Shaping a minibinder against CheW

The target is the chemotaxis protein CheW from Azospirillum. The site is a patch of largely hydrophobic strands and loops, edged by arginines, and the 64-residue binder meets it with its first and third helices.

Target sequence: MTTSGSPAAEPRYAVFSVADRRLALPSGAVRRVLPMPRLERLPGQPPVLAGVAVLGGEAVPVLSLGTLFGLAVREPGVYTPLLLITHEGGSLALLVDAVLAVRPADGPMLEDVEEGGSFNGCIAGAWRRGAETVFLLDPARLLTKAEEERLAGFRAVAEERLRAWRGEPAYDEPAQGGAA

Starting binder: MKKLDLEEQLEDYKEFLEVLKKNLGKFKSLEDVIKFFEDFFKDVDDEERKEYIEIAEYWWKKIR

Backbone model:
């Protein structure tokens, strides 16, 4: 028997674009690729959030990678994808410009890559495809621990506000007329 | 029940976008949107199908 029990299954990556950059995540970090849902904006939300989407009854924060990395940001449209990723404390979605492929790296993984500070220290590696470089992100380094804690708080607030904005059943309107 | 791997999901996503691009301007009512995508996604998990339909409804209303 070939022990194709696959000794070192070839790693695969979701490759996507943000502005003029090619980026990647390990495919195991990405749970879904989604079309653009309705996004709700919360008062006071940080600029790096594009909004919140309600998916499967869960309020999912949507992080703009363009804003996070200081790259050009396009207005999201019907064809703009979201990447739903595995994240501690709940679901998190990444707003990107296009999802290009799911595939192995095209060459050796280069580590210790520096990109002039553009990616907030999130780069775990890179590989080349011809003249093009694909930068591998580490999803665990996208947000600081403090930001992750604030994100958890935002999920609870977002769920309550989105319930109110989507219109609670009108049947329950006891406060009309200022009753005590 | 077997989850689709991410490459298969990307194919479904791309197919959804092509179908949406081709048909979004042709629907005459919300019922048309729902009926079309219920059939299109008949083999997809119920919760995922609901999500895709809600997205199609949203963009159909917004573009009108």
């Amino acid at each position: 028997m070939t022990t194709s029990g696959s000794p070192a299954a070839e790693p695969r990556y979701a490759v996507f674009s943000v502005a003029d950059r090619r980026l990647a995540l390990p495919s195991g970090a990405v749970r879904r690729v989604l079309p653009m849902p309705r996004l709700e904006r919360l008062p006071g939300q940080p600029p790096v959030l594009a909004g919140v989407a309600v998916l499967g009854g869960e309020a999912v924060p949507v992080l703009s990678l363009g804003t996070l990395f200081g790259l050009a940001v396009r207005e999201p449209g019907v064809y703009t994808p979201l990447l739903l990723i595995t994240h501690e404390g709940g679901s998190l979605a990444l707003l990107v410009d296009a999802v290009l492929a799911v595939r192995p790296a095209d060459g050796p993984m280069l580590e210790d890559v520096e990109e002039g500070g553009s990616f907030n220290g999130c780069i775990a590696g890179a590989w080349r495809r011809g003249a093009e470089t694909v930068f591998l992100l580490d999803p665990a380094r996208l947000l600081t621990k403090a930001e992750e804690e604030r994100l958890a708080g935002f999920r609870a607030v977002a769920e309550e506000r989105l319930r109110a904005w989507r219109g609670e059943p009108a049947y329950d309107e006891p406060a009309q007329g200022g009753a005590a | 029940m077997k989850k689709l791997d991410l490459e298969e999901q990307l194919e479904d996503y791309k197919e959804f976008l092509e179908v949406l691009k081709k048909n979004l301007g042709k629907f005459k009512s919300l019922e048309d949107v729902i009926k079309f995508f219920e059939d299109f996604f008949k083999d997809v998990d119920d919760e995922e199908r609901k999500e895709y339909i809600e997205i199609a409804e949203y963009w159909w209303k917004k573009i009108r």

All structures and outcomes here are model predictions, untested by experiment. Each mutant is made from the best design so far, the incumbent. Target residues are marked as CheW's; all others are the binder's.

Do D5T, Q9K, K21R and K61E make the binder bind better? Q9 hydrogen-bonds to CheW R31's backbone and touches CheW R32, K21 lies against CheW Y79, and the others make no lasting contact. No, it is predicted to bind worse. K9 and R21 preserve those interactions, so the contacts leave the decline unexplained.

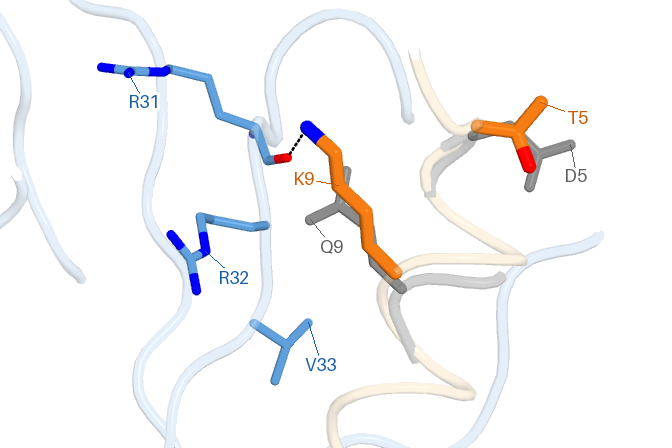
Q9K and D5T near CheW R31 and R32, with old side chains gray, new ones orange and target residues blue. Only one of the repeated predictions is pictured each time, with dashes for its possible hydrogen bonds; the text counts only contacts that most of the models share.

Do L6F, L10D, L17Q and K21I compromise binding relative to the incumbent? L6 and L10 cover a patch including CheW V30, V33, V99 and V102; L17 and K21 meet CheW Y79. Yes, predicted binding is badly compromised. F6 adds CheW A14, but D10 loses CheW V99 and A101. Burying a charge on this oily surface is probably costly.

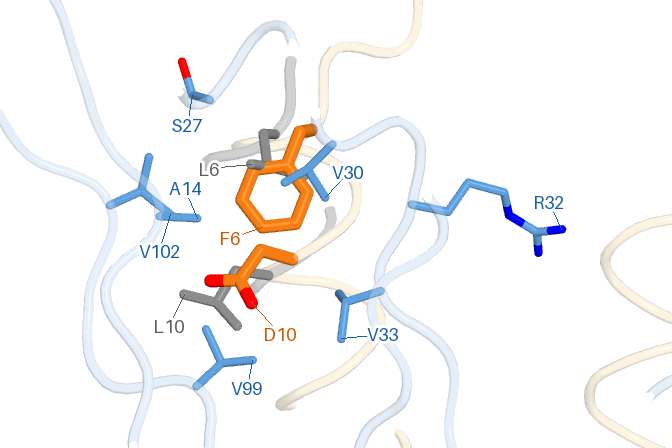
L6F and L10D beside CheW V30, V33, V99 and V102.

Do L10N, Y13G, L20Y and E47D reduce affinity? L10 covers the valine patch, while Y13 rests on CheW V33, L34, P35 and P81 and hydrogen-bonds to CheW Y79's backbone. The others only graze the target. Yes, modelled affinity falls sharply. N10 loses CheW A101 and G13 merely brushes CheW P35. Glycine likely leaves a cavity and loosens the helix.

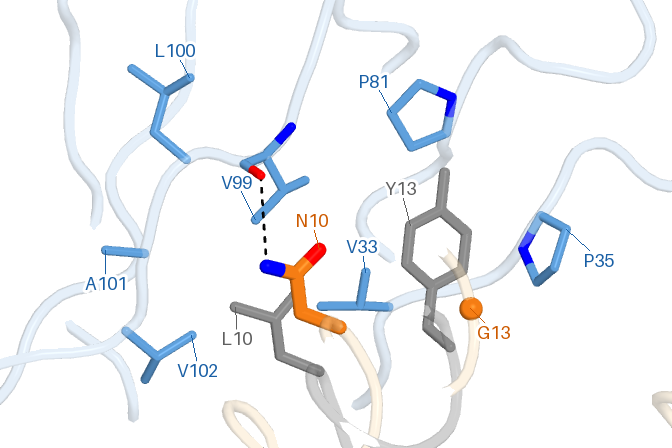
L10N and Y13G near CheW V33, P35, P81 and V99.

Would you keep or drop a mutant with L6I, K21L, E51Q and W59S? L6 sits on the valine patch, K21 touches CheW Y79, E51 pairs with CheW R32, and W59 hydrogen-bonds to CheW M36's backbone. Drop it; predicted binding suffers greatly. I6 and L21 retain their contacts, but Q51 trades the salt bridge for a hydrogen bond and S59 no longer reaches CheW M36. These third-helix losses are the likelier causes.

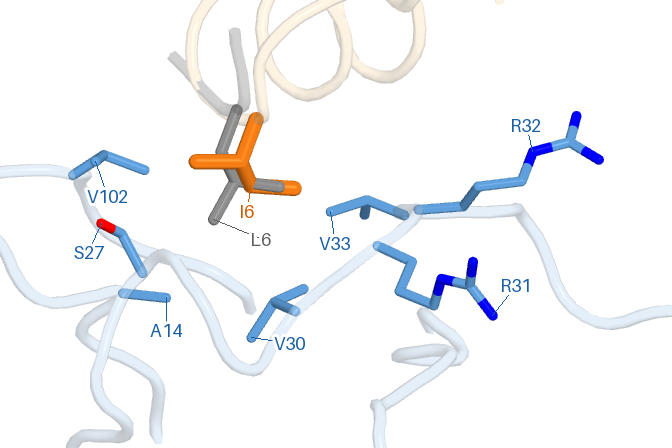
L6I among CheW S27, V30, V33 and V102.

Is binding worse or better with E7M, K14L, L17F and I55F? E7 forms a salt bridge with CheW R12, K14 skims CheW V99 and L100, L17 meets CheW Y79, and I55 lies across CheW P35 and P37. Far worse, by prediction. The binder cannot be placed reliably, so lost charge pairing and crowding at the prolines are only guesses.

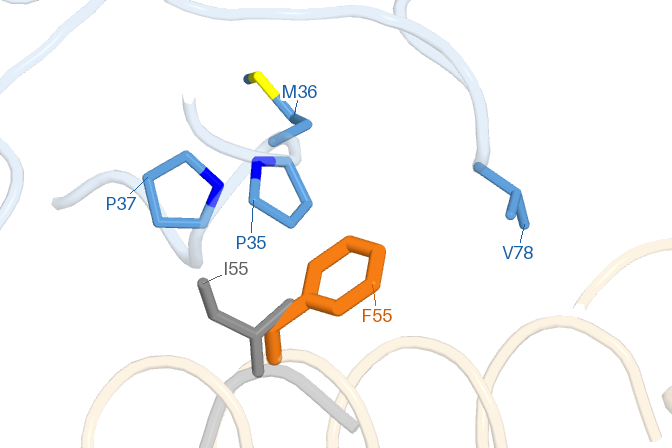
I55F beside CheW P35, M36 and P37.

Would K14R, I55V and W59F make a stronger or weaker candidate? K14 grazes CheW L100, I55 spans the two prolines, and W59 bonds to CheW M36's backbone. Much weaker, the model suggests. R14 gains a hydrogen bond to CheW L100's backbone and V55 still touches both prolines. F59, however, has no ring nitrogen to donate a hydrogen bond, a plausible source of the loss.

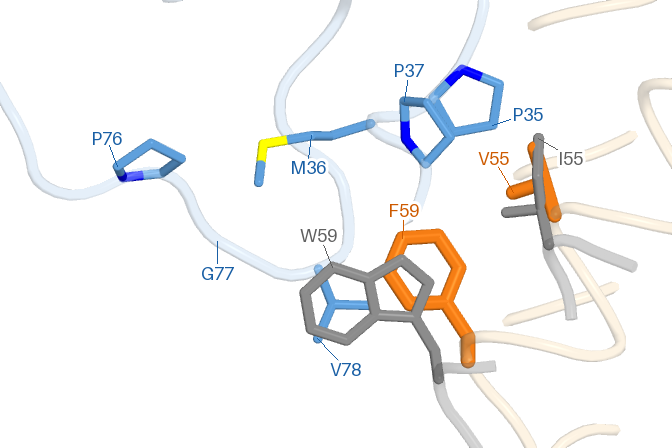
W59F and I55V near CheW P35, M36, P37 and V78.

Do D5S, Q9K, E51D and W59H improve binding? D5 has no regular partner; Q9, E51 and W59 bond to the backbone of CheW R31, G56 and M36 respectively, and E51 also pairs with CheW R32. Yes, predicted binding goes up, and this mutant becomes the incumbent. All those bonds survive, and the shorter D51 adds contact with CheW L55. Histidine apparently supplies the donor that tryptophan provided, though no single change can claim the gain.

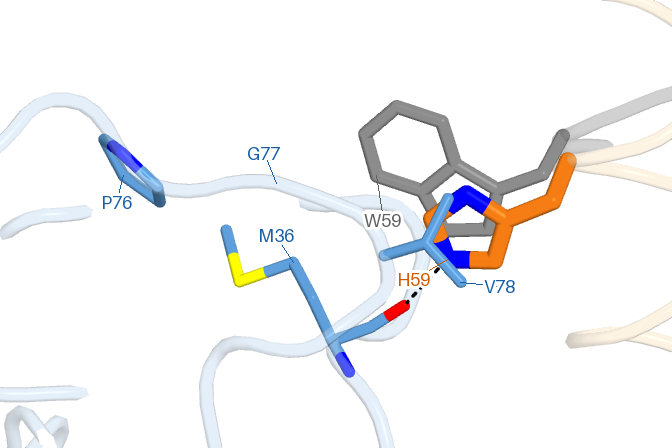
W59H beside CheW M36 and V78.

Do K9P, K21R, E48D and D51A compromise binding? K9 bonds to CheW R31, K21 touches CheW Y79, and both acids meet CheW R32, with D51 also bonding to CheW G56. Yes, computed binding weakens. D48 gains a salt bridge to CheW R32, but A51 loses both polar links, P9 loses its hydrogen bond, and L6 leaves the valine patch. Proline may distort the first helix.

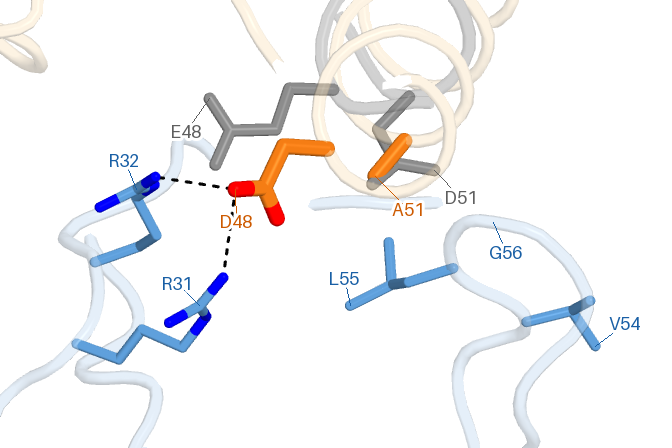
D51A and E48D near CheW R32, L55 and G56.

Do L6F, L10I, L17W and E48L lower affinity? L6 and L10 occupy the valine patch, L17 touches CheW P35 and Y79, and E48 leans on CheW R32. Yes, predicted affinity drops steeply. F6 and W17 reach more of the target, while I10 loses CheW A101 and several neighboring contacts slip. Shape may matter more here than added hydrophobic bulk.

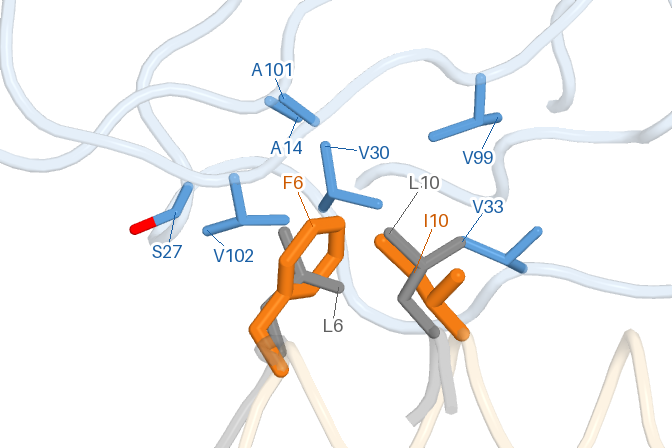
L6F and L10I against CheW A14, V30, V99 and V102.

Would you keep or drop the combination E7I, E48K, D51E and Y58K? E7 pairs with CheW R12, E48 and D51 meet CheW R32, and Y58 rests on CheW P37 and R38. Drop it; modelled binding suffers severely. No dependable arrangement emerges. Removing one arginine's acidic partner and placing lysine near another probably spoils the charge match.

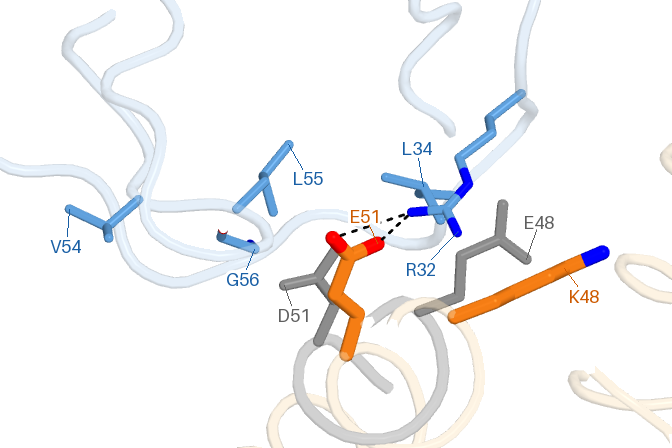
D51E and E48K near CheW R32, L55 and G56.

Is binding worse or better with L6I, Y13F, E47F and I55L? L6 touches the valine patch, Y13 bonds to CheW Y79, E47 meets CheW G56, and I55 covers CheW L34, P35 and P37. Much worse, as computed. F13 keeps the ring contacts but, lacking a hydroxyl, loses the hydrogen bond, and I6 loses CheW V102. Either could contribute, since F47 and L55 keep their partners.

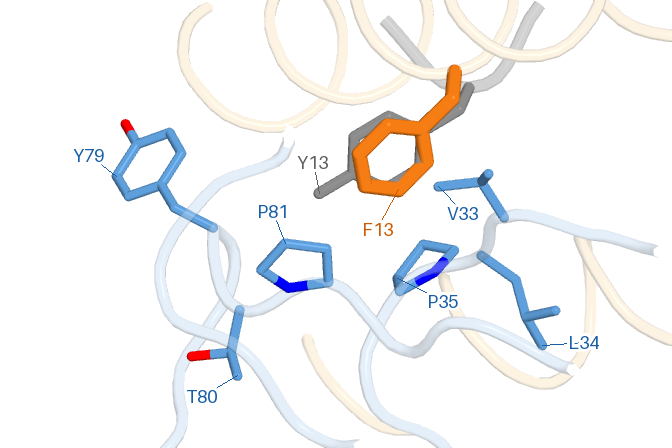
Y13F among CheW L34, P35, Y79 and P81.

Would Y13K, L17D, F40E and E48D give a stronger or weaker candidate? Y13 and L17 both meet CheW P35 and Y79, F40 has no stable target contact, and E48 touches CheW R32. Stronger, the prediction suggests, and all four carry forward. K13 reproduces tyrosine's contacts, presumably packing with its carbon chain while its amine bonds to CheW Y79's backbone. D17 still touches that residue. D48 and the unchanged E47 now form salt bridges with CheW R32, which may underlie the gain.

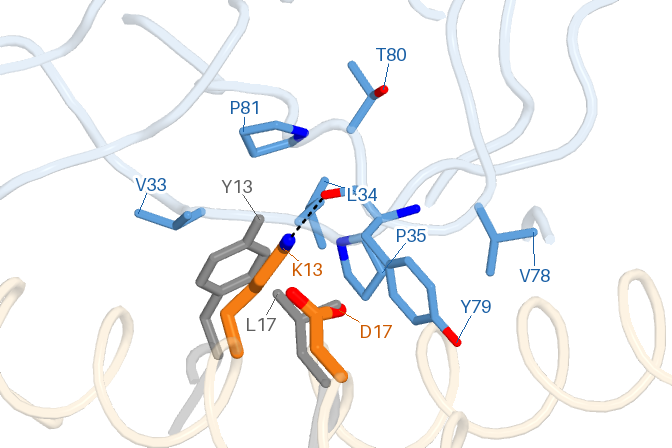
Y13K and L17D near CheW P35, Y79 and P81.

Do L6T, L20K, D51Y and I55M make binding better? L6 covers the valine patch, L20 brushes CheW V78 and Y79, D51 pairs with CheW R32, and I55 spans the prolines. No, it is expected to be far worse. The binder's position becomes uncertain. Tyrosine cannot replace the acid's charge, and threonine offers less hydrophobic surface, so both are suspects.

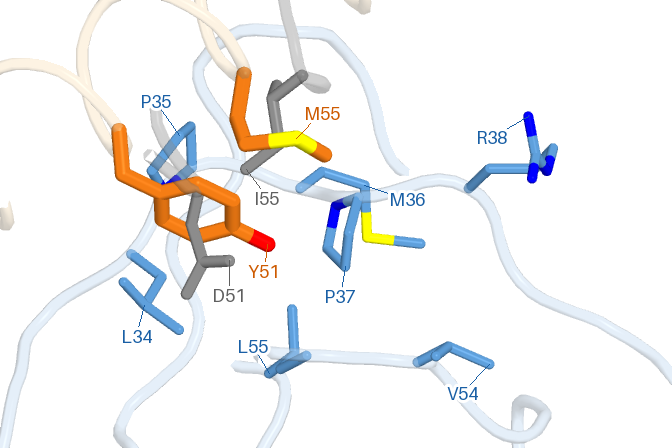
D51Y and I55M near CheW P35, P37 and L55.

Do E7Q, L20K, Y52F and E54I compromise binding? E7 pairs with CheW R12, L20 grazes CheW V78 and Y79, Y52 touches CheW P35, and E54 has no consistent partner. Yes, heavily, according to the model. Without a trustworthy placement, contacts cannot explain this, though neutralizing E7 would remove its salt bridge.

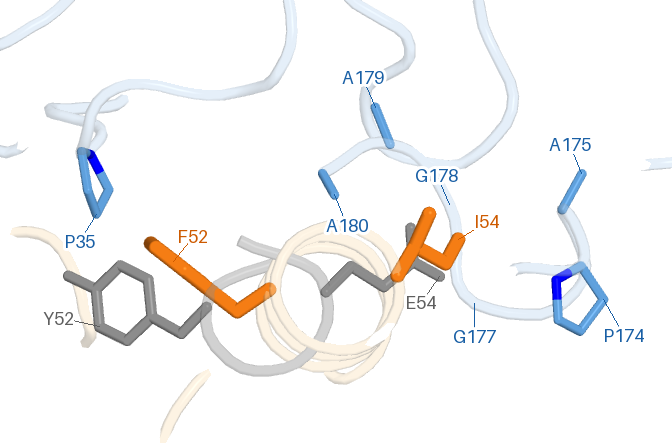
E54I and Y52F, with the mutant laid onto the incumbent's pose, shown with CheW P35, P174 and A175.

Do D17Q, E47Y, E54F and I55M reduce affinity? D17 touches CheW Y79, E47 pairs with CheW R32, I55 covers the prolines, and E54 lacks a lasting contact. Yes, computed affinity decreases greatly. The complex is too uncertain to read, but losing acids and adding bulk may suit this arginine-lined edge poorly.

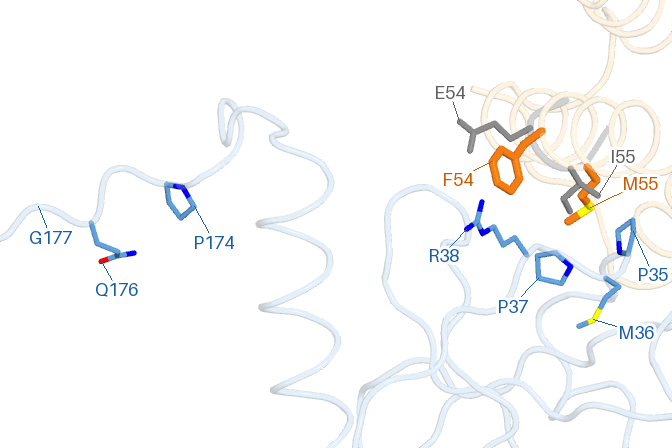
E54F and I55M near CheW P35, P37 and R38.

Would you keep or drop E7Q, K21M, Y52I and E54L? The first three positions meet CheW R12, Y79 and P35 respectively, while E54 remains unpartnered. Drop them; predicted binding suffers. The binder settles differently, with M21 on CheW R32 and I52 on CheW Y79. Perhaps the lost E7 salt bridge helps set its orientation.

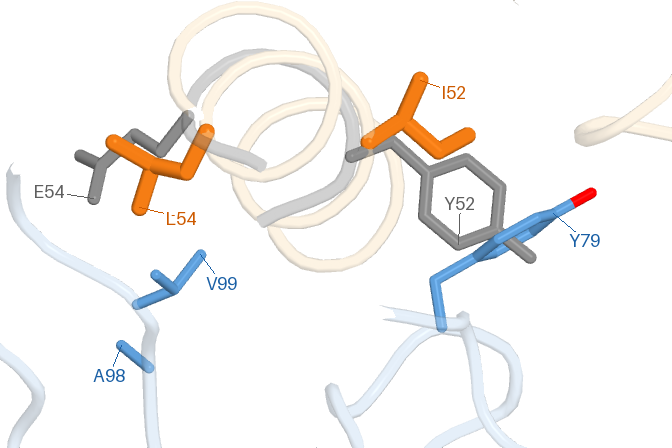
E54L and Y52I near CheW Y79 and V99, with the old binder laid onto the new pose.

Is binding worse or better with D12N, V44A and Y52F? Of these, only Y52 steadily touches the target, at CheW P35. Better, by prediction, making this the incumbent. F52 keeps that contact, suggesting the hydroxyl is dispensable, and K9 regains a bond to CheW R31's backbone that the previous incumbent lacks. The contacts do not reveal which change helps.

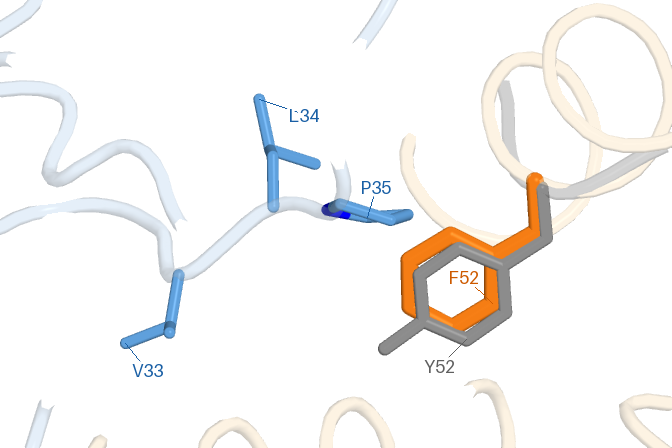
Y52F beside CheW V33, L34 and P35.

Would L6I, E7M, K13R and D48E make a stronger or weaker candidate? L6 sits on the valine patch, K13 bonds to CheW Y79, and E7 and D48 pair with CheW R12 and R32 respectively. Far weaker, the model indicates. R13 adds a bond to CheW L34's backbone but leaves CheW P81, and neither M7 nor E48 makes a salt bridge. Those lost pairings likely outweigh the new bond.

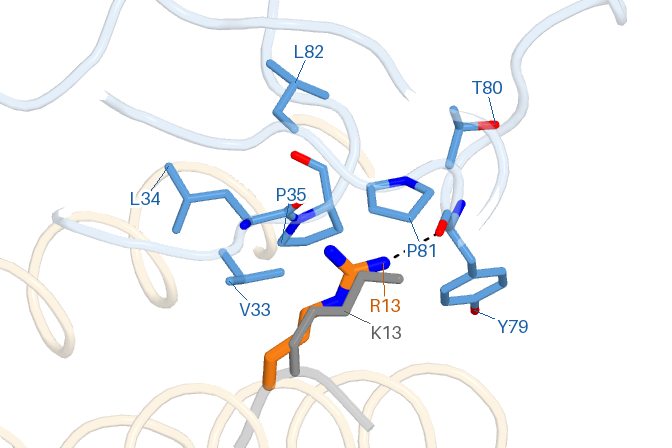
K13R among CheW L34, P35, Y79 and P81.

The best design carries D5S, Q9K, D12N, Y13K, L17D, F40E, V44A, E48D, E51D, Y52F and W59H. It is predicted to bind far better than the start, with a confidently modelled interface.

Final binder: MKKLSLEEKLENKKEFDEVLKKNLGKFKSLEDVIKFFEDEFKDADDEDRKDFIEIAEYHWKKIR

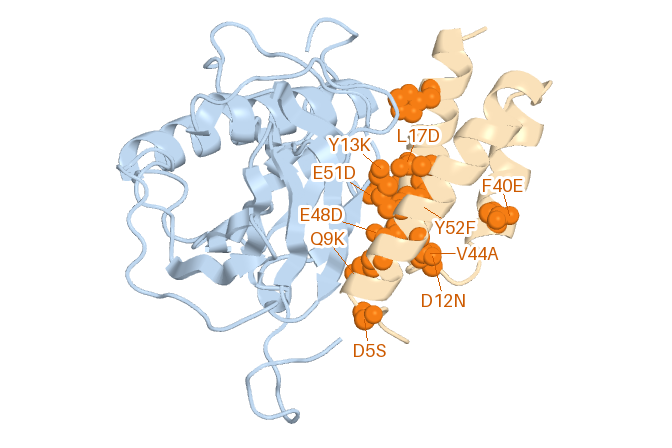
The final complex, with CheW pale blue, the binder pale orange and side chains that differ from the start as orange spheres.

Because changes come in groups, preferences at single positions remain inferences. On the first helix, the predictions favor leucines at 6 and 10 on the valine patch, glutamate at 7 facing CheW R12, and a side chain at 13 that packs between CheW P35 and P81 while donating a hydrogen bond to CheW Y79's backbone, as lysine and tyrosine do.

On the third helix, they favor acids around CheW R32: glutamate at 47 and the shorter aspartate at 48 and 51. Aromatic rings at 52 and 58 and isoleucine at 55 cover CheW P35 and P37, and a ring donor such as histidine at 59 reaches CheW M36's backbone. They discourage neutralizing the paired acids, removing the donors at 13 and 59, putting glycine or proline into the first helix, and reshaping 6, 10 or 55, even with similar hydrophobic residues.